The binder covers a surface of a DUF971 family protein from Oxalobacteraceae made up of strands near the N-terminus, a short loop between two of them, and the helical end of the chain. This patch offers nonpolar side chains for packing and exposed backbone groups for hydrogen bonding, with charged residues among them. The binder is an antibody Fv, and its heavy and light chains are each numbered sequentially, not by an antibody scheme.

Target sequence: MTPLSIEHDADAAHMIIYWPDALMQRLDTGLLRRSCRCADCASRARAGQVPSSGAGLRLMRIVPVGSYGVQLVFSDGHERGIYPWPYLRGL

Starting design: VH: QVQLVQSGAEVKKPGSSVKVSCKASGYASTIYFDSWVRQAPGQGLEYLGYIVPSKDYINYNDKFKGRVTITADKSTSTAYMELSSLRSEDTAVYYCARLEFEKDGREILVWGQGTMVTVSS VL: DVVMTQSPLSLPVTLGQPASISCRSSQSLVVNPGNTQLYWFQQRPGQSPRRLIYKVSNRDSGVPDRFSGSGSGTDFTLKISRVEAEDVGVYYCMQMKQLPYTFGQGTKLEIK

The predicted pose of the binder on its target:
């Protein structure tokens, strides 16, 4: 299932996803940062490192990746995470 | 808050079509869902489908496949539901309903007043 | 289609007494954590439906706190702690987990 629209709120503290089945999903930017599955984040998780809380983190850009998902760019400079639609919907 | 006003009652013969309008007034969010629901006399509620006018996205209940058409005219803020090949069992009150979303995550659902459609010979 | 089953279908209640309406779905309505797509509507005589509860337990704006919703997975309950005269009408549960969206049969609440 592909979103109808994706945006972030004015504070860049949430990502807002409008799904075709009338679900509005509001995802905290900190949650999104902690849910990153890029190679670096996966490696840190395997090493037992505790993820940052993400307090005060802003979502700077939402970049489409084909028809499969988005790349998220955070105010801490992290931008390597790719988030497929099914993964986002499950959050 | 948005208000929805529907077109007036209709009496139709079997085999004809009916088109019910639903005019919105007030400000709307960028994304909203205009849904259609019907209620036969003394019966429960039945979902027909919806349209997302800003995205030209439409979904229909397969039970009505080929008989229901949902459209919108953004210039007049009006949604339409047309039901063709009418049968006596299509006699019902037809409602439009709009689902909107506030920035804080609240869902706002507004209903039209309903349109009685009577199908009789 | 997801089948929604309400009980009872007729509910006579004495003013000031509690009322409870059950709704069961033919499959789980959970989409993700904190997001269970079960809704409750009230239809007073001669009026359009009005949403009371969204996502199991959240009261809509303007709904009195004597109304509460609960449940999980496939079993849900709407409760009215003290029935008032204005509560007369038909109550519907509805699922929005899977298209087409479907309603329960309705529960007619009456003052006896």
């Amino acid at each position: 299932m592909t979103p109808l629209s994706i945006e972030h709120d004015a504070d860049a503290a949430h990502m807002i996803i409008y799904w075709p089945d009338a679900l509005m999903q509001r995802l905290d930017t900190g949650l999104l940062r902690r849910s990153c599955r890029c190679a670096d984040c996966a490696s840190r998780a395997r090493a037992g490192q505790v993820p940052s809380s993400g307090a005060g983190l802003r979502l700077m850009r939402i970049v489409p990746v084909g028809s499969y998902g988005v790349q998220l760019v955070f105010s801490d400079g992290h931008e390597r995470g790719i988030y497929p639609w099914p993964y986002l919907r499950g959050l | 808050q948005v208000q929805l006003v529907q077109s007036g009652a209709e009496v139709k013969k079997p085999g004809s079509s009916v088109k019910v309008s639903c005019k919105a007034s007030g400000y709307a969010s960028t994304i909203y869902f205009d849904s259609w629901v019907r209620q036969a006399p003394g019966q429960g509620l039945e979902y027909l489908g919806y349209i997302v006018p800003s995205k030209d996205y439409i979904n229909y209940n397969d039970k009505f496949k080929g008989r229901v058409t949902i459209t919108a005219d953004k210039s007049t803020s009006t949604a339409y539901m047309e039901l063709s090949s009418l049968r006596s069992e299509d006699t019902a009150v037809y409602y439009c309903a709009r689902l909107e979303f506030e920035k804080d995550g609240r869902e706002i659902l507004v209903w039209g007043q309903g349109t009685m459609v009577t199908v009789s010979s | 289609d997801v089948v929604m089953t309400q009980s009872p279908l007729s509910l006579p209640v004495t003013l000031g007494q509690p009322a409870s309406i059950s709704c069961r779905s033919s499959q789980s309505l959970v989409v993700n954590p904190g997001n269970t797509q079960l809704y409750w509507f009230q239809q007073r005589p001669g009026q359009s439906p009005r949403r009371l509860i969204y996502k199991v337990s959240n009261r809509d704006s303007g709904v009195p706190d004597r109304f509460s919703g609960s449940g999980s997975g496939t079993d849900f309950t709407l409760k009215i702690s003290r029935v008032e005269a204005e509560d007369v009408g038909v109550y519907y549960c509805m699922q929005m987990k899977q298209l087409p969206y479907t309603f329960g049969q309705g529960t007619k609440l009456e003052i006896k």

All structures and binding outcomes here are computational estimates, and none has been measured. Each trial makes a mutation in the best design so far, called the parent.

## Trial 1: heavy F33I

Heavy F33I comes out far behind in the prediction. In the parent, heavy Phe33 of CDR-H1 rests against target Leu4 and Ala22, whereas the isoleucine variant cannot be placed reliably on the target. Isoleucine is also hydrophobic, so the reach and flat shape of the ring probably matter. Phenylalanine stays.

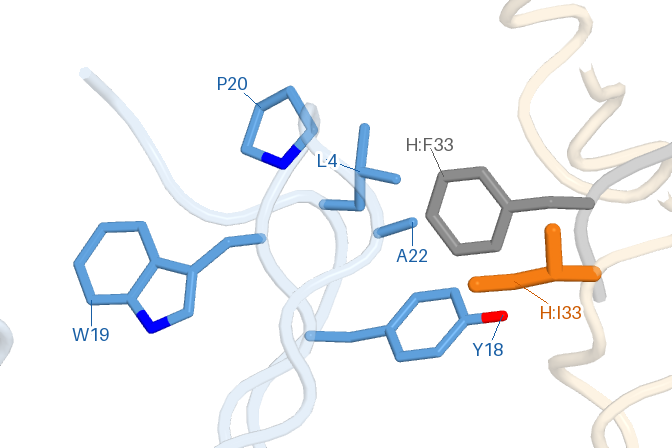
Heavy F33I near target Leu4, Pro20 and Ala22, with the old side chain in gray, the new one in orange and target residues in blue. In every panel, a dashed line is a polar contact in that particular model; a bond that most other predictions lack is treated as absent in the text.

## Trial 2: heavy I31E

With heavy I31E, the design falls far behind the parent in the prediction. Heavy Ile31, also in CDR-H1, lies against target Ser5 and Tyr18. Glutamate yields no dependable model of the complex, plausibly because covering the tyrosine with a charged group costs hydration and gives up nonpolar packing. The mutation is dropped.

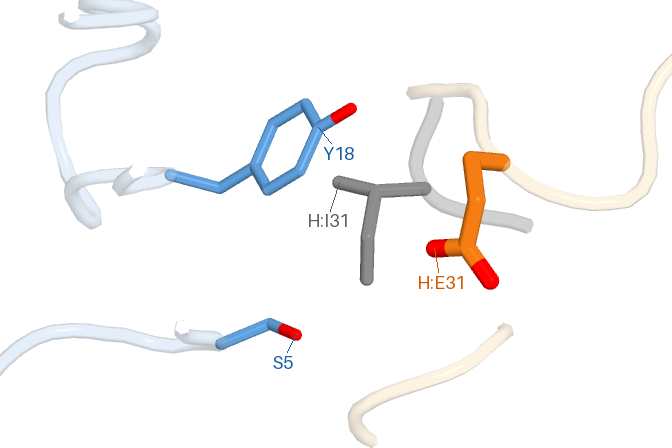
Heavy I31E laid onto the parent's pose, beside target Ser5 and Tyr18.

## Trial 3: heavy K55Y

The prediction puts heavy K55Y far behind. Heavy Lys55 in CDR-H2 contacts target Leu4, presumably through the hydrocarbon part of its side chain. With tyrosine, the binder's position becomes uncertain. A rigid ring may not fit where the flexible lysine does, and the parent is kept.

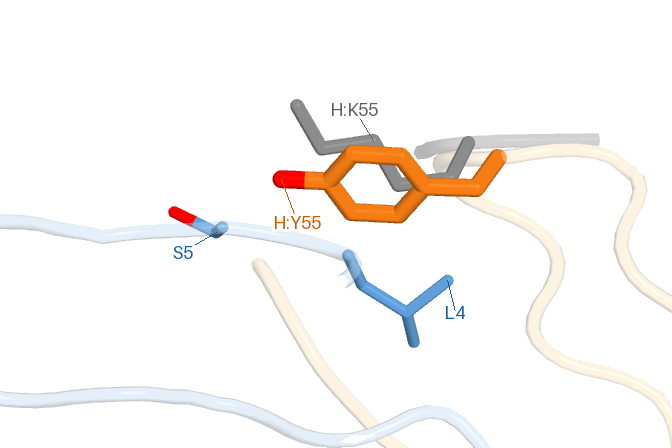
Heavy K55Y with target Leu4 and Ser5.

## Trial 4: heavy K55W

Heavy K55W also lands far behind in the prediction and is discarded. Tryptophan could in principle offer target Leu4 more nonpolar surface than lysine does, but no trustworthy arrangement of the complex emerges. Excess bulk and the lost charge are both possible causes.

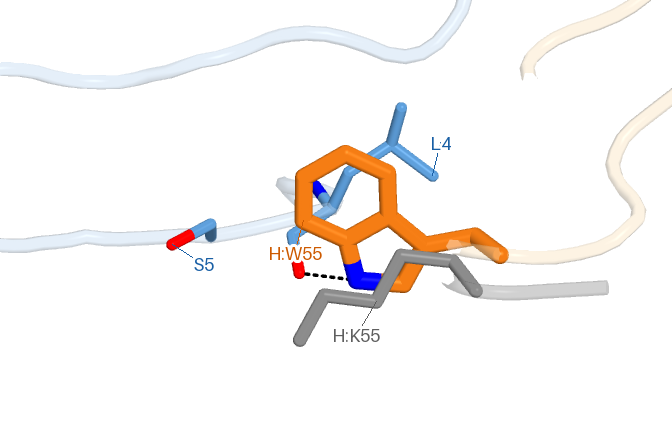
Heavy K55W beside target Leu4 and Ser5.

## Trial 5: heavy K55I

Heavy K55I leaves the design far behind in the prediction. Again, the lysine contact with target Leu4 gives way to an unreliable model. Isoleucine is much smaller than the two aromatics, so bulk alone cannot explain all three results. The position seems to prefer something about lysine's slender shape, flexibility or charge, and the starting design remains the parent.

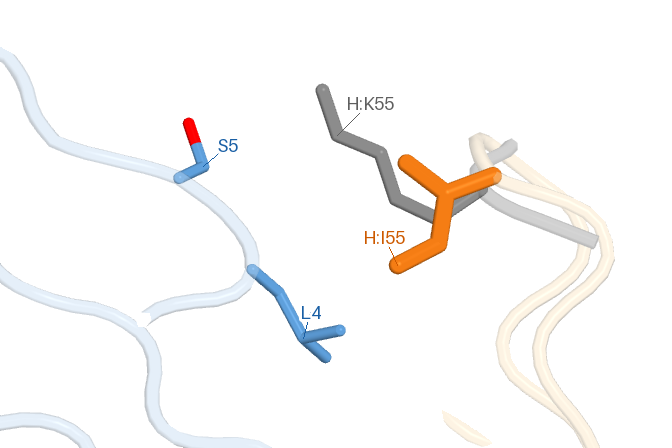
Heavy K55I superimposed on the parent's pose, with target Leu4 and Ser5.

## Trial 6: light N35L

Light N35L comes out about level with the parent in the prediction. At this CDR-L1 position, asparagine and leucine both sit against target Leu23. Elsewhere, light Asn32 gains a hydrogen bond to the backbone of target Leu91, and light Tyr101 gains packing against target Asp21. The site appears to accept a nonpolar side chain, but the added contacts bring no clear advantage, so asparagine is retained.

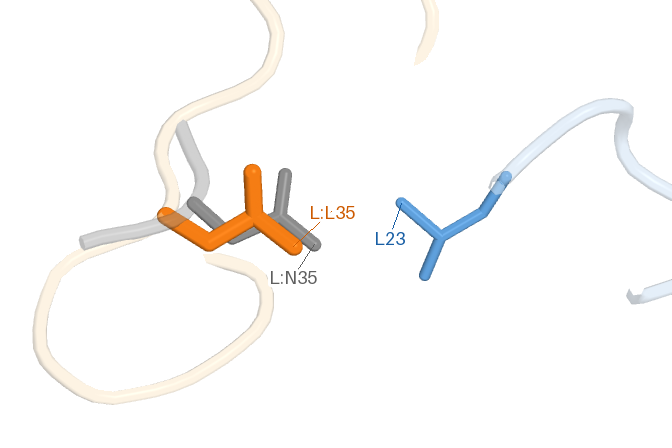
Light N35L next to target Leu23.

## Trial 7: heavy D104S

Heavy D104S comes out ahead in the prediction. This CDR-H3 residue only grazes target Arg26, whether it is aspartate or serine. The gains appear elsewhere: heavy Lys55 forms a hydrogen bond to the backbone of target Leu4, and light Val31 meets target Leu23.

The local contacts do not explain the result. The aspartate makes no salt bridge with the arginine, so a small neutral residue may remove an unrewarded charge or let the loop settle differently. This variant becomes the parent.

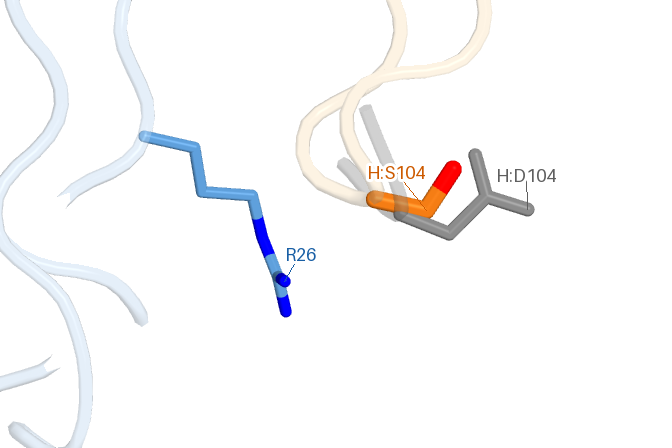
Heavy D104S next to target Arg26.

## Trial 8: heavy K103R

The prediction shows heavy K103R roughly even with the parent. Heavy Lys103 in CDR-H3 forms a salt bridge with target Glu7, leans on target Ile16 and makes a backbone hydrogen bond to target Arg26. Arginine reproduces all of these, which suggests that either long, positive side chain can serve. Lysine stays.

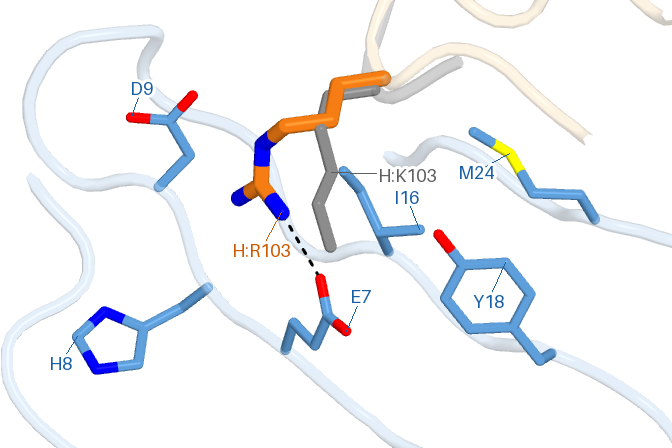
Heavy K103R among target residues including Glu7, Ile16 and Tyr18.

## Trial 9: light N35D

Light N35D drops far behind in the prediction and is not kept. Asparagine packs against target Leu23, but aspartate makes only marginal contact with it. Light Val31 also loses target Leu23, light Pro33 loses target Leu91, and heavy Lys103 loses target Ile16. Since aspartate is close to asparagine in shape and leucine is tolerated, the likely problem is a negative charge beside a hydrophobic patch.

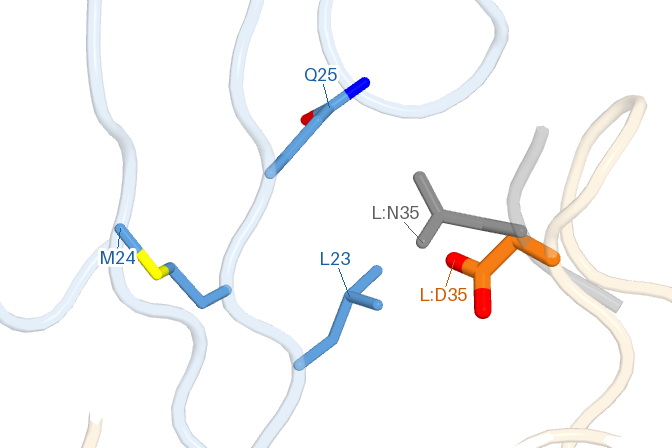
Light N35D with target Leu23, Met24 and Gln25.

## Trial 10: heavy G105M

With heavy G105M, the design comes out behind in the prediction. Methionine, like the glycine it replaces in CDR-H3, only skims target Met24 and Arg26, but its neighbors change partners. Heavy Ser104 picks up packing with target Ile16 and a hydrogen bond to target Tyr18. Meanwhile, heavy Lys103 gives up its salt bridge to target Glu7, its contact with target Ile16 and its backbone hydrogen bond to target Arg26. Glycine may permit the loop shape that positions this lysine, and it is retained.

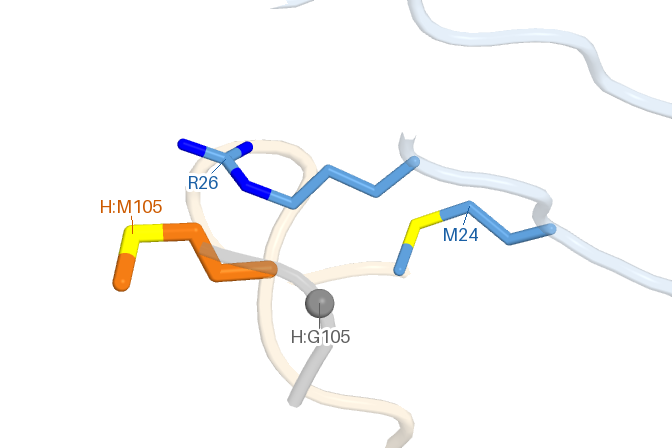
Heavy G105M near target Met24 and Arg26.

## Trial 11: light Q37M

Light Q37M moves ahead of the parent in the prediction. Light Gln37 in CDR-L1 hardly reaches target Leu23, whereas methionine packs against it. Replacing a polar amide with a nonpolar side chain of similar length probably covers the leucine better while needing little extra room. The new parent carries heavy D104S + light Q37M.

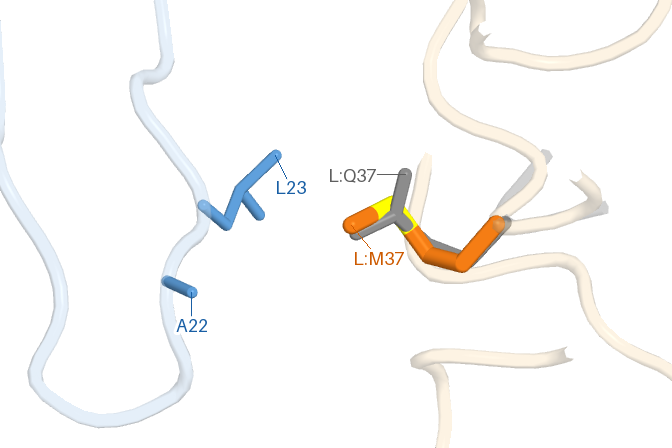
Light Q37M beside target Ala22 and Leu23.

## Trial 12: light V31W

The prediction places light V31W behind. Light Val31 in CDR-L1 contacts target Leu23 and Arg89, and tryptophan keeps both while adding target Trp19. Across the interface, however, heavy Phe33 loses its contact with target Pro20. The large ring may nudge the Fv enough to loosen the heavy chain's fit, so valine stays.

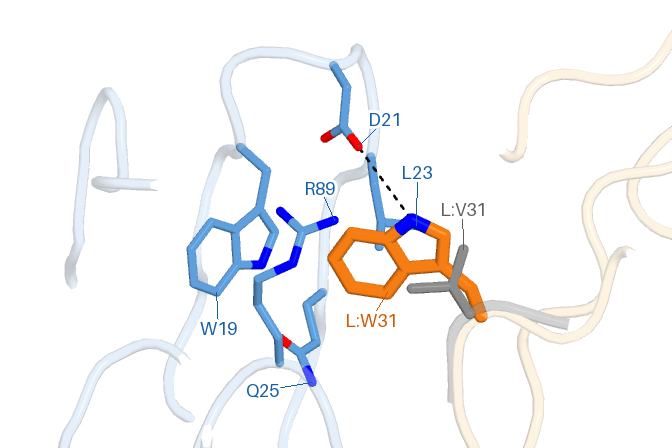
Light V31W among target residues including Trp19, Leu23 and Arg89.

## Trial 13: heavy S104T

Heavy S104T finishes about level in the prediction. Threonine, like serine, makes only glancing contact with target Arg26. This fits the idea that a small neutral residue suits the position, with nothing evident for the extra methyl group to engage. Serine is carried forward.

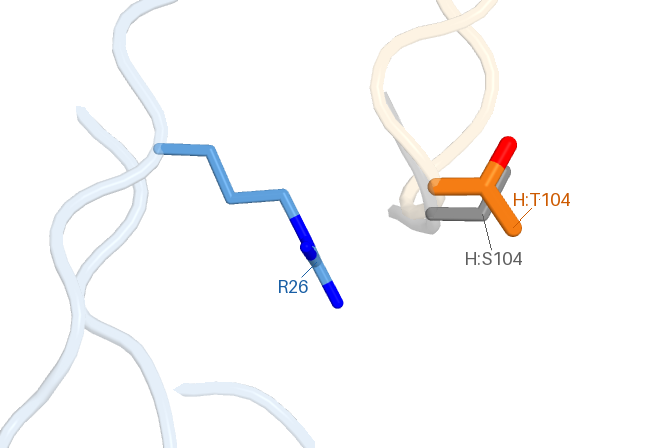
Heavy S104T near target Arg26.

## Trial 14: heavy L109M

Heavy L109M leaves the prediction essentially unchanged. Neither leucine nor methionine at this CDR-H3 position touches the target consistently, so the conservative exchange probably has little bearing on the interface. The parent is kept.

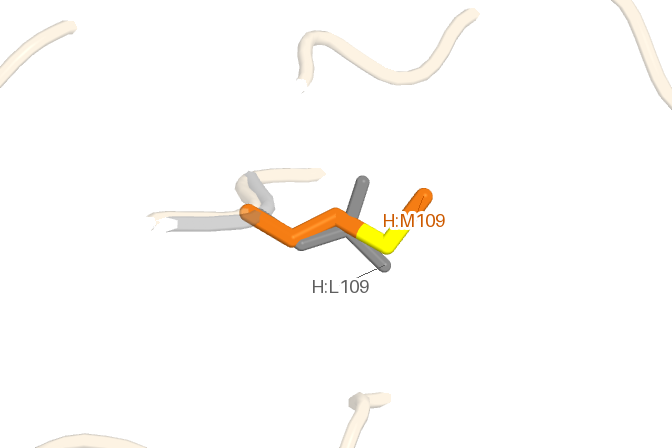
Heavy L109M, with no target residue near enough to be drawn.

## Trial 15: light N32D

Light N32D comes out behind in the prediction. Light Asn32 in CDR-L1 hydrogen bonds to the backbone of target Arg89 and rests on target Gly90 and Leu91. Aspartate instead packs against that arginine and forms a salt bridge with it, and the binder shifts.

Heavy Phe33 and Leu99 now reach target Met24, and heavy Phe101 reaches target Ile16. In exchange, heavy Ile31 leaves target Ser5, heavy Phe33 leaves target Pro20, and heavy Lys55 loses its hydrogen bond to the backbone of target Leu4. Aspartate lacks the amide's hydrogen bond donor, and its salt bridge apparently does not make up for the altered fit. Asparagine remains.

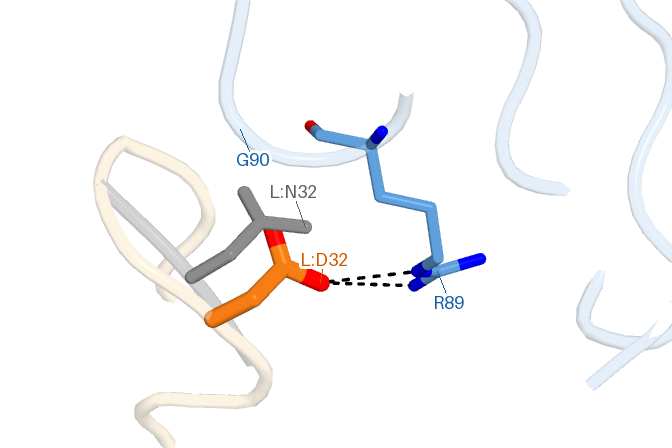
Light N32D with target Arg89 and Gly90, the parent laid onto the variant's pose.

## Trial 16: light P33F

With light P33F, the design falls behind in the prediction. Light Pro33 in CDR-L1 lies against target Leu91, while phenylalanine contacts target Trp19, Leu23 and Gln25 instead. Heavy Phe101 gains target Ala22 and Leu23, and light Asn32 gains a hydrogen bond to target Arg89. However, light Val31 loses target Leu23 and Arg89, and heavy Lys103 loses target Ile16. The ring may displace the valine, and removing proline may also loosen the loop. The mutation is not adopted.

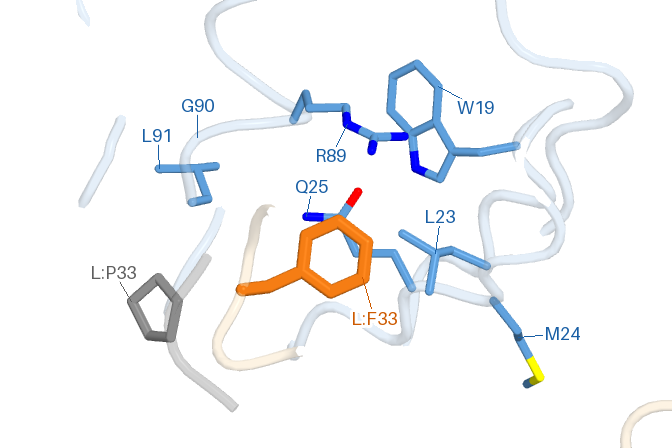
Light P33F among target residues including Trp19, Leu23, Gln25 and Leu91.

## The resulting design

The best design overall is heavy D104S + light Q37M. It comes out far ahead of the starting design in the prediction, and its interface is modelled with confidence.

Final sequence: VH: QVQLVQSGAEVKKPGSSVKVSCKASGYASTIYFDSWVRQAPGQGLEYLGYIVPSKDYINYNDKFKGRVTITADKSTSTAYMELSSLRSEDTAVYYCARLEFEKSGREILVWGQGTMVTVSS VL: DVVMTQSPLSLPVTLGQPASISCRSSQSLVVNPGNTMLYWFQQRPGQSPRRLIYKVSNRDSGVPDRFSGSGSGTDFTLKISRVEAEDVGVYYCMQMKQLPYTFGQGTKLEIK

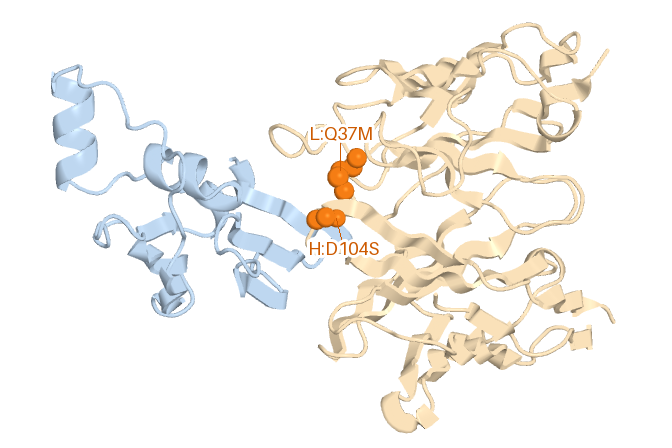
The whole final complex, with the target in pale blue, the binder in pale orange and the side chains of heavy D104S + light Q37M as orange spheres.

## What this target wants from a binder

On the heavy chain, the predictions favor keeping the cluster around target Leu4, Tyr18 and Pro20: nonpolar Ile31, aromatic Phe33 and long, flexible Lys55. Every replacement tried at these heavy positions falls far behind. Heavy Val52, Tyr57 and Phe101 add packing, and heavy Tyr50 and light Tyr101 hydrogen bond to the backbone of target Pro20 and Asp21 respectively, though no trial tests them. In CDR-H3, the favored pattern is lysine or arginine at 103 to pair with target Glu7, serine or threonine at 104, and glycine at 105.

On the light chain, the predictions favor uncharged side chains of moderate size around target Leu23, with valine at 31, asparagine or leucine at 35, and methionine at 37. Light Asn32 and Pro33 supply an amide and a compact ring against the target's C-terminal end.

The predictions argue against negative charge at heavy 31 and 104 and at light 32 and 35, and against large aromatics at heavy 55 and at light 31 and 33. A new salt bridge or a broader contact can come with losses elsewhere, so the favored mutations are modest ones that leave both chains' existing contacts intact.